The target is a bacterial protein containing a JAB1/MPN/MOV34 metalloenzyme domain, and the sequence shown may be only part of it.

Target sequence: MGSGFLPESMTRELILPRSAWLAMRRHVRRRAPLEACGLLAGRDGRVELVVGVRNAARSPVRYMMNPHDQWRAFNKIEHLGMELLGIYHSHPNGPHQPSATDIREALYSAVQIIWSPRDGDWQAGGFWIEAGHVSEVPLQIVI

The site centers on a helical surface formed by Pro67, His68, Gln70, Trp71, Phe74, Asn75 and Glu78. It extends to strand residues Glu83 and Leu84, and to loops carrying Met64, Met65, Leu107, Tyr108 and Ser109.

The binder is a nanobody of 113 residues, which starts as: QVQLQESGGGLVQPGGSLRLSCAASGTISLSFPMGWYRQAPGKERELVASINGFGQTIYAESVEGRFTISRDNVKNTLYLQMNSLKPEDTAMYYCRDPSKSSWGQGTQVTVSS

Numbering runs sequentially along each chain and follows no antibody scheme. All structures and binding outcomes here are computer predictions, not measurements. Each candidate is made from, and compared with, the best design so far, called the reference.

## Candidate 1

Q: What does F32I, in the binder's CDR1, do to binding?

A: It is predicted to weaken binding. Both Phe32 and its replacement lie against target Phe74, so the contact survives, but an aromatic ring probably fits there better than a smaller, branched side chain.

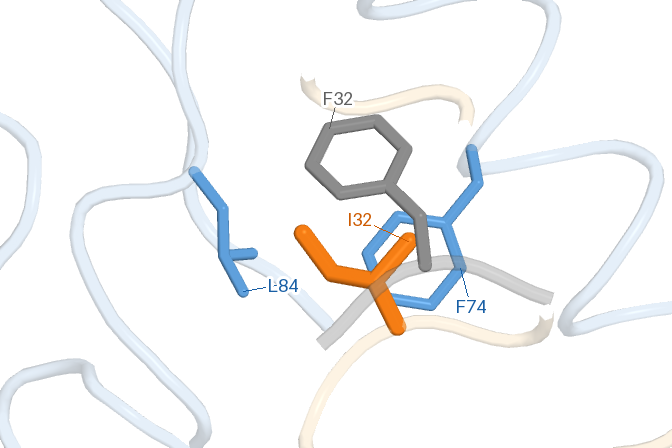
F32I beside target Phe74 and Leu84, with the old side chain gray, the new one orange and target residues blue. Dashes in these pictures mark polar contacts in a single prediction; some don't hold up in repeat predictions, and the text doesn't count them.

## Candidate 2

Q: How does S101I in CDR3 fare?

A: Predicted binding is weaker. Binder Ser101 has no consistent partner, and isoleucine only grazes target Met82. The mutation may add hydrophobic surface without burying it.

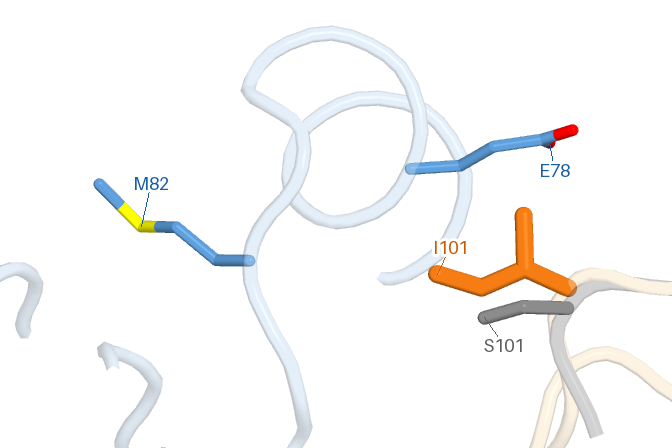
S101I near target Glu78 and Met82, with the old binder laid onto the new pose.

## Candidate 3

Q: What follows from Q56Y in CDR2?

A: Predicted binding is much weaker. Binder Gln56 rests against target Met64 and Pro67 and hydrogen-bonds to the Met65 backbone. With tyrosine, no reliable binding arrangement emerges. A bulky ring may be unable to reproduce glutamine's fit.

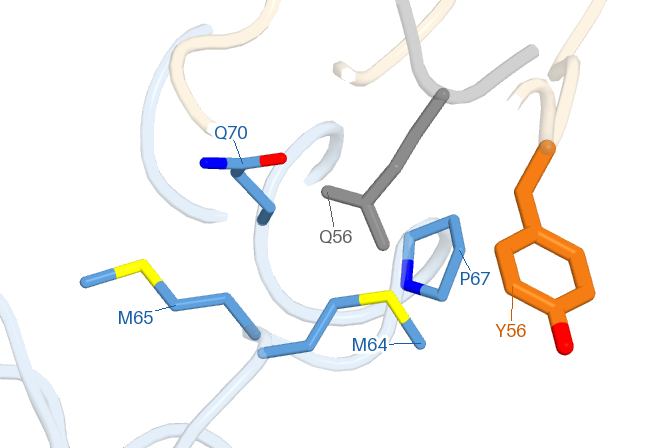
Q56Y with target Met64, Met65, Pro67 and Gln70.

## Candidate 4

Q: T57V exchanges a hydroxyl for a methyl group in CDR2. What is the effect?

A: It is predicted to weaken binding greatly. Binder Thr57 only brushes target Pro67, yet the valine variant cannot be placed with confidence. The contacts do not explain so large a loss.

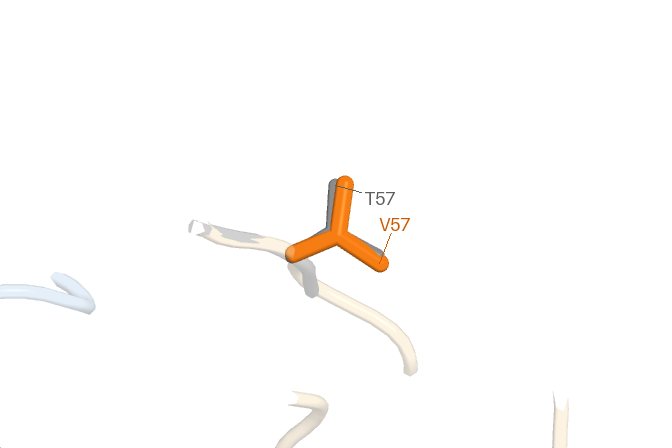
T57V, with no target residue close enough to be drawn.

## Candidate 5

Q: What happens with F54S in CDR2?

A: The mutation is predicted to weaken binding. Binder Phe54 lies against target Met64, Glu105 and Leu107, whereas the serine variant's placement is uncertain. Serine is probably too short to bridge these loop residues.

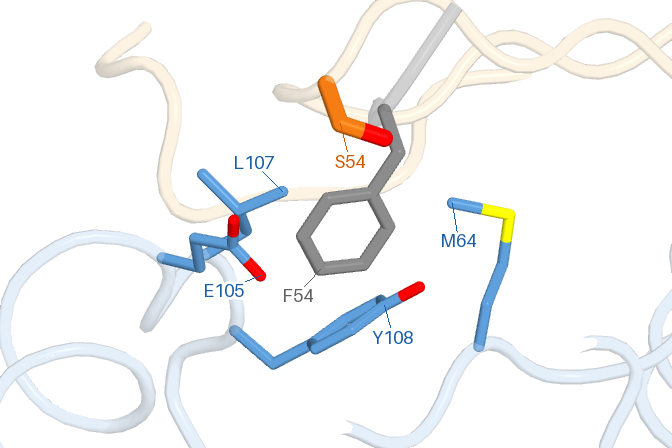
F54S with target Met64, Glu105, Leu107 and Tyr108.

## Candidate 6

Q: How does the CDR2 pair G53I + I58N compare with the reference?

A: Its predicted binding is far weaker, and it has no dependable pose. In the reference, Gly53 just reaches target Leu107, while Ile58 covers Pro67, His68 and Trp71. Crowding at 53 or lost hydrophobic packing at 58 could be responsible, and this pair cannot separate them.

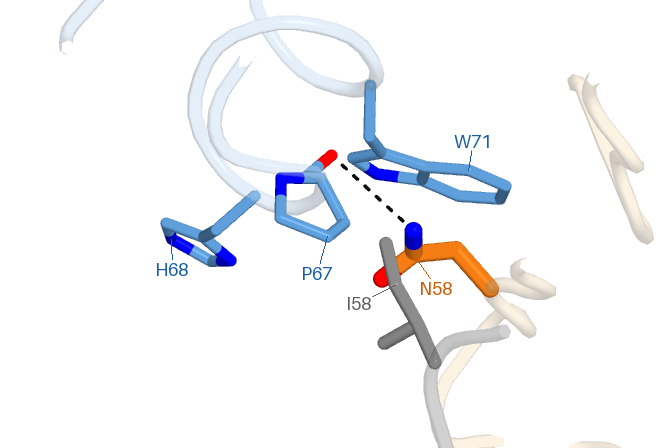
I58N with target Pro67, His68 and Trp71.

## Candidate 7

Q: What does F54Q + S101R, spanning CDR2 and CDR3, do?

A: It is predicted to strengthen binding, and both mutations enter the reference. Binder Gln54 keeps phenylalanine's contacts with target Met64 and Leu107 but loses Glu105. Where Ser101 had no steady partner, Arg101 meets target Gly81 and hydrogen-bonds to the Met82 backbone.

Glutamine may offer reach that serine lacks at 54, and arginine a long hydrogen-bond donor that isoleucine lacks at 101. Neither is tested alone, so the credit belongs to the pair.

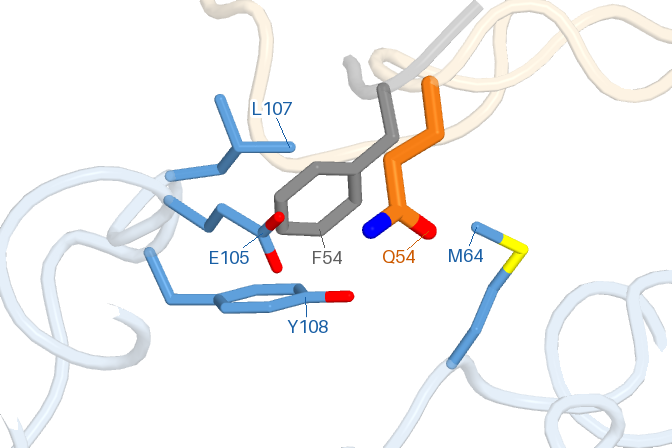
F54Q with target Met64, Glu105, Leu107 and Tyr108.

## Candidate 8

Q: What is the result of F32I + P33R in CDR1?

A: Predicted binding is much weaker. In the reference, Phe32 contacts target Phe74 and Leu84, and Pro33 also meets Phe74. The variant finds no convincing placement. F32I is already unfavorable in the starting design, and a large, charged neighbor may further disrupt this hydrophobic patch.

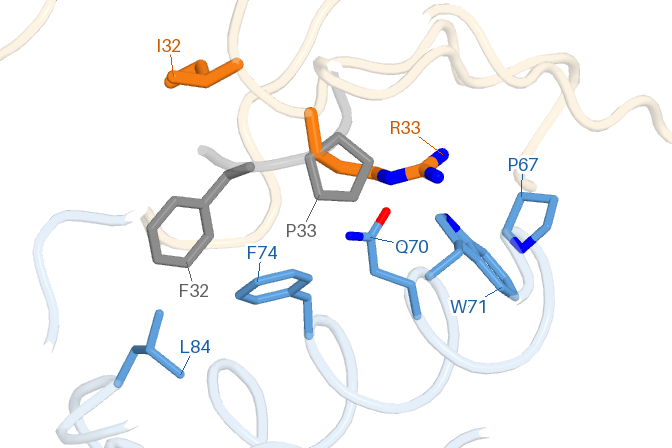
F32I + P33R laid onto the earlier design's pose, with target Pro67, Gln70, Trp71, Phe74 and Leu84.

## Candidate 9

Q: How does I58R in CDR2 affect binding?

A: It is predicted to weaken binding sharply. Binder Ile58 sits against target Pro67, His68 and Trp71, but with arginine the complex is not confidently modelled. These three rings probably suit a compact, nonpolar partner better than a long, charged one.

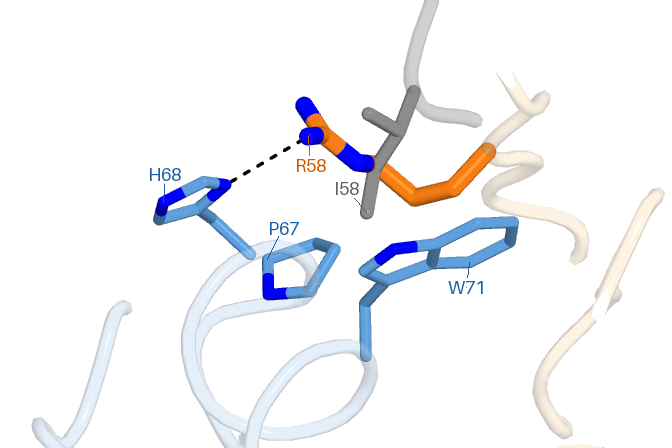
I58R with target Pro67, His68 and Trp71.

## Candidate 10

Q: S31R + R96M adds an arginine to CDR1 and removes one from CDR3. What happens?

A: Predicted binding is far weaker. Binder Ser31 contacts target Tyr108 and hydrogen-bonds to the Leu107 and Ser109 backbones, whereas Arg31 forms a salt bridge with Glu105. Met96 loses arginine's salt bridge to target Glu78 and finds no lasting partner.

The binder also shifts. Its Pro98 gains contact with target Phe74, but its Tyr37 and Asn52 lose hydrogen bonds to Trp71 and Gln70, respectively, and its Gln54 leaves Leu107. The new contacts apparently cannot offset these losses, though each mutation's share is unknown.

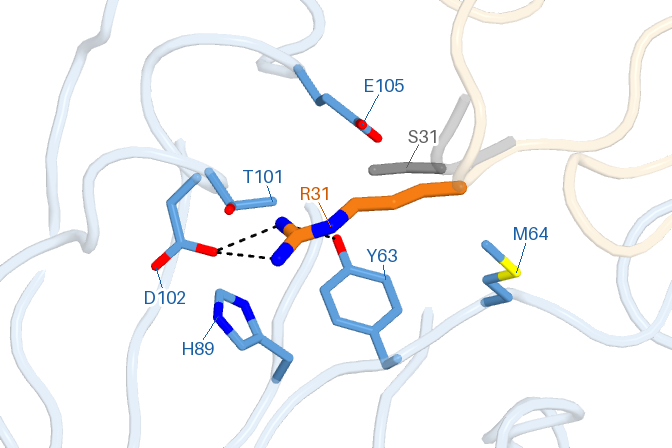
S31R with target Tyr63, Met64, His89, Thr101, Asp102 and Glu105, the old binder laid onto the new pose.

## Candidate 11

Q: Where does I58K in CDR2 leave binding?

A: Predicted binding is much weaker. Isoleucine's fit against target Pro67, His68 and Trp71 gives way to an uncertain pose. As with arginine, the likely difficulty is a flexible, charged side chain on a largely nonpolar surface.

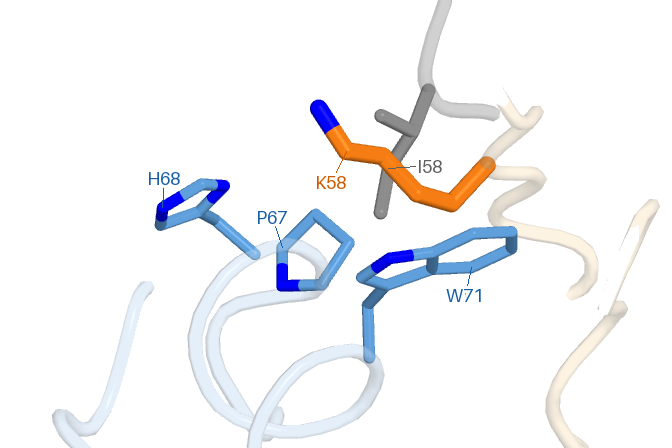
I58K with target Pro67, His68 and Trp71.

## Candidate 12

Q: How does F32Y + I58N, in CDR1 and CDR2, fare?

A: The pair is predicted to weaken binding. Binder Tyr32 keeps target Phe74 but loses Leu84, while Asn58 keeps Pro67 and His68 but loses Trp71. Binder Tyr37, Ser50 and Pro98 now press against Trp71, apparently without making up the difference.

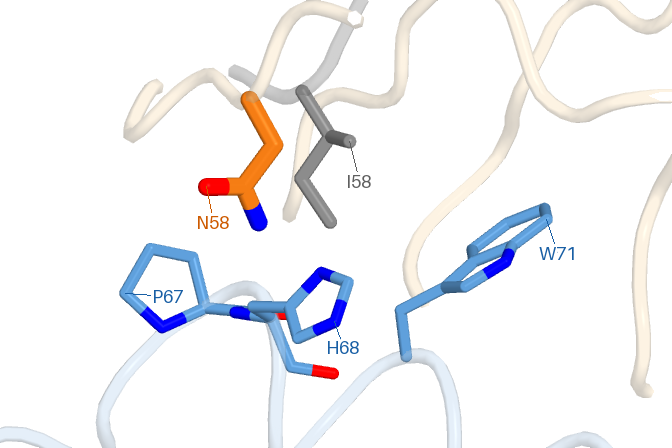
I58N with target Pro67, His68 and Trp71.

## Candidate 13

Q: What does F32Y do on its own?

A: It is predicted to strengthen binding and joins the reference. Binder Tyr32 retains phenylalanine's contacts with target Phe74 and Leu84 and adds a hydrogen bond to the Leu84 backbone. The hydroxyl plausibly anchors a ring that already fits. This points to I58N as the liability in candidate 12.

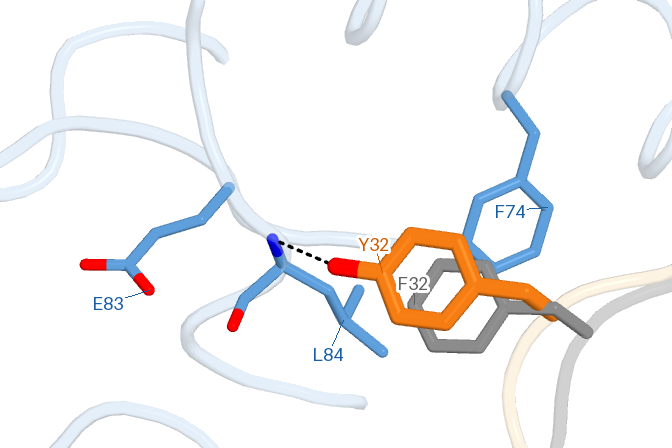
F32Y with target Phe74, Glu83 and Leu84.

## Candidate 14

Q: What is the effect of R96Y in CDR3?

A: Predicted binding is weaker. Binder Tyr96 touches target Glu78 and hydrogen-bonds to it, but arginine's salt bridge is gone. A neutral donor seems a poorer match for this carboxylate than a positive charge.

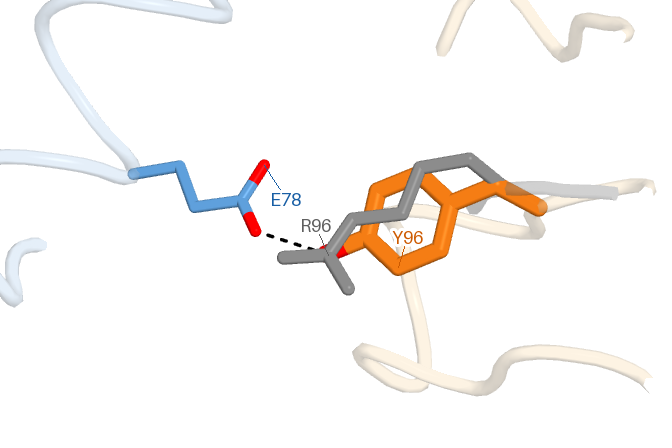
R96Y with target Glu78.

## Candidate 15

Q: What comes of L30E + I58L, in CDR1 and CDR2?

A: Together they are predicted to weaken binding. Binder Glu30, like Leu30, only skims target Leu107, and Leu58 meets the same Pro67, His68 and Trp71 as isoleucine. These unchanged contacts leave the loss unexplained, and either the new charge or the altered branching could matter.

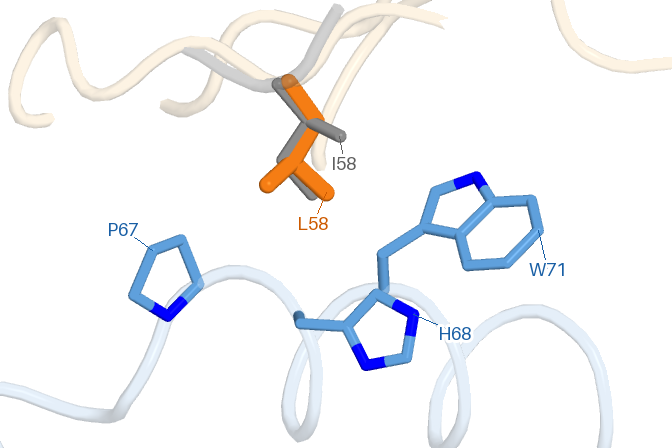
I58L with target Pro67, His68 and Trp71.

## The resulting design

The best design is candidate 13, carrying F32Y + F54Q + S101R. Its predicted binding is much stronger than the starting design's, and its interface is modelled with moderate confidence.

Final sequence: QVQLQESGGGLVQPGGSLRLSCAASGTISLSYPMGWYRQAPGKERELVASINGQGQTIYAESVEGRFTISRDNVKNTLYLQMNSLKPEDTAMYYCRDPSKRSWGQGTQVTVSS

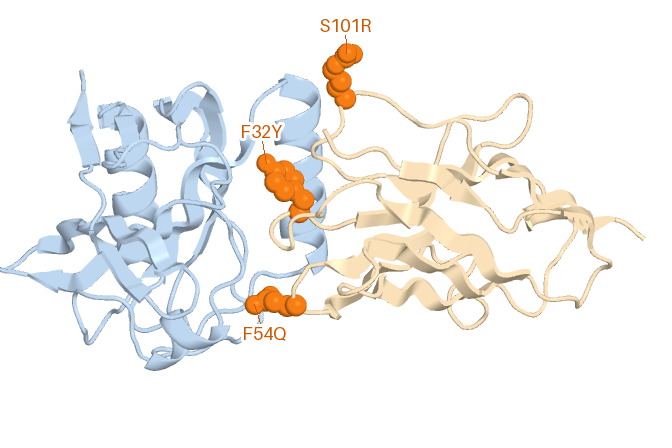
The whole final complex, with the target pale blue, the binder pale orange and the side chains that differ from the start as orange spheres.

## What the target wants

The predictions favor nonpolar packing along the target's helix. Binder Tyr32 and Pro33 cover Phe74, with tyrosine also bonding to the Leu84 backbone. Binder Ile58 fits against Pro67, His68 and Trp71, while framework Tyr37 and Leu47 also engage Trp71.

Around this core, they favor a positive Arg96 opposite target Glu78, a small, polar Ser31 by the Tyr108 and Ser109 loop, Asn52 bonding to Gln70, and Gln56 against Met64 and Pro67. The long, polar binder residues Gln54 and Arg101 are favored as a pair, although of their contacts only that of Gln54 with target Leu107 remains evident in the final model.

The predictions argue against positive charge at binder position 58, and probably asparagine there too. They also disfavor losing the ring at 32 or the charge at 96, and placing serine at 54, tyrosine at 56 or isoleucine at 101. Thr57 is best kept: despite its minimal contact, even the similarly shaped valine is predicted to weaken binding greatly.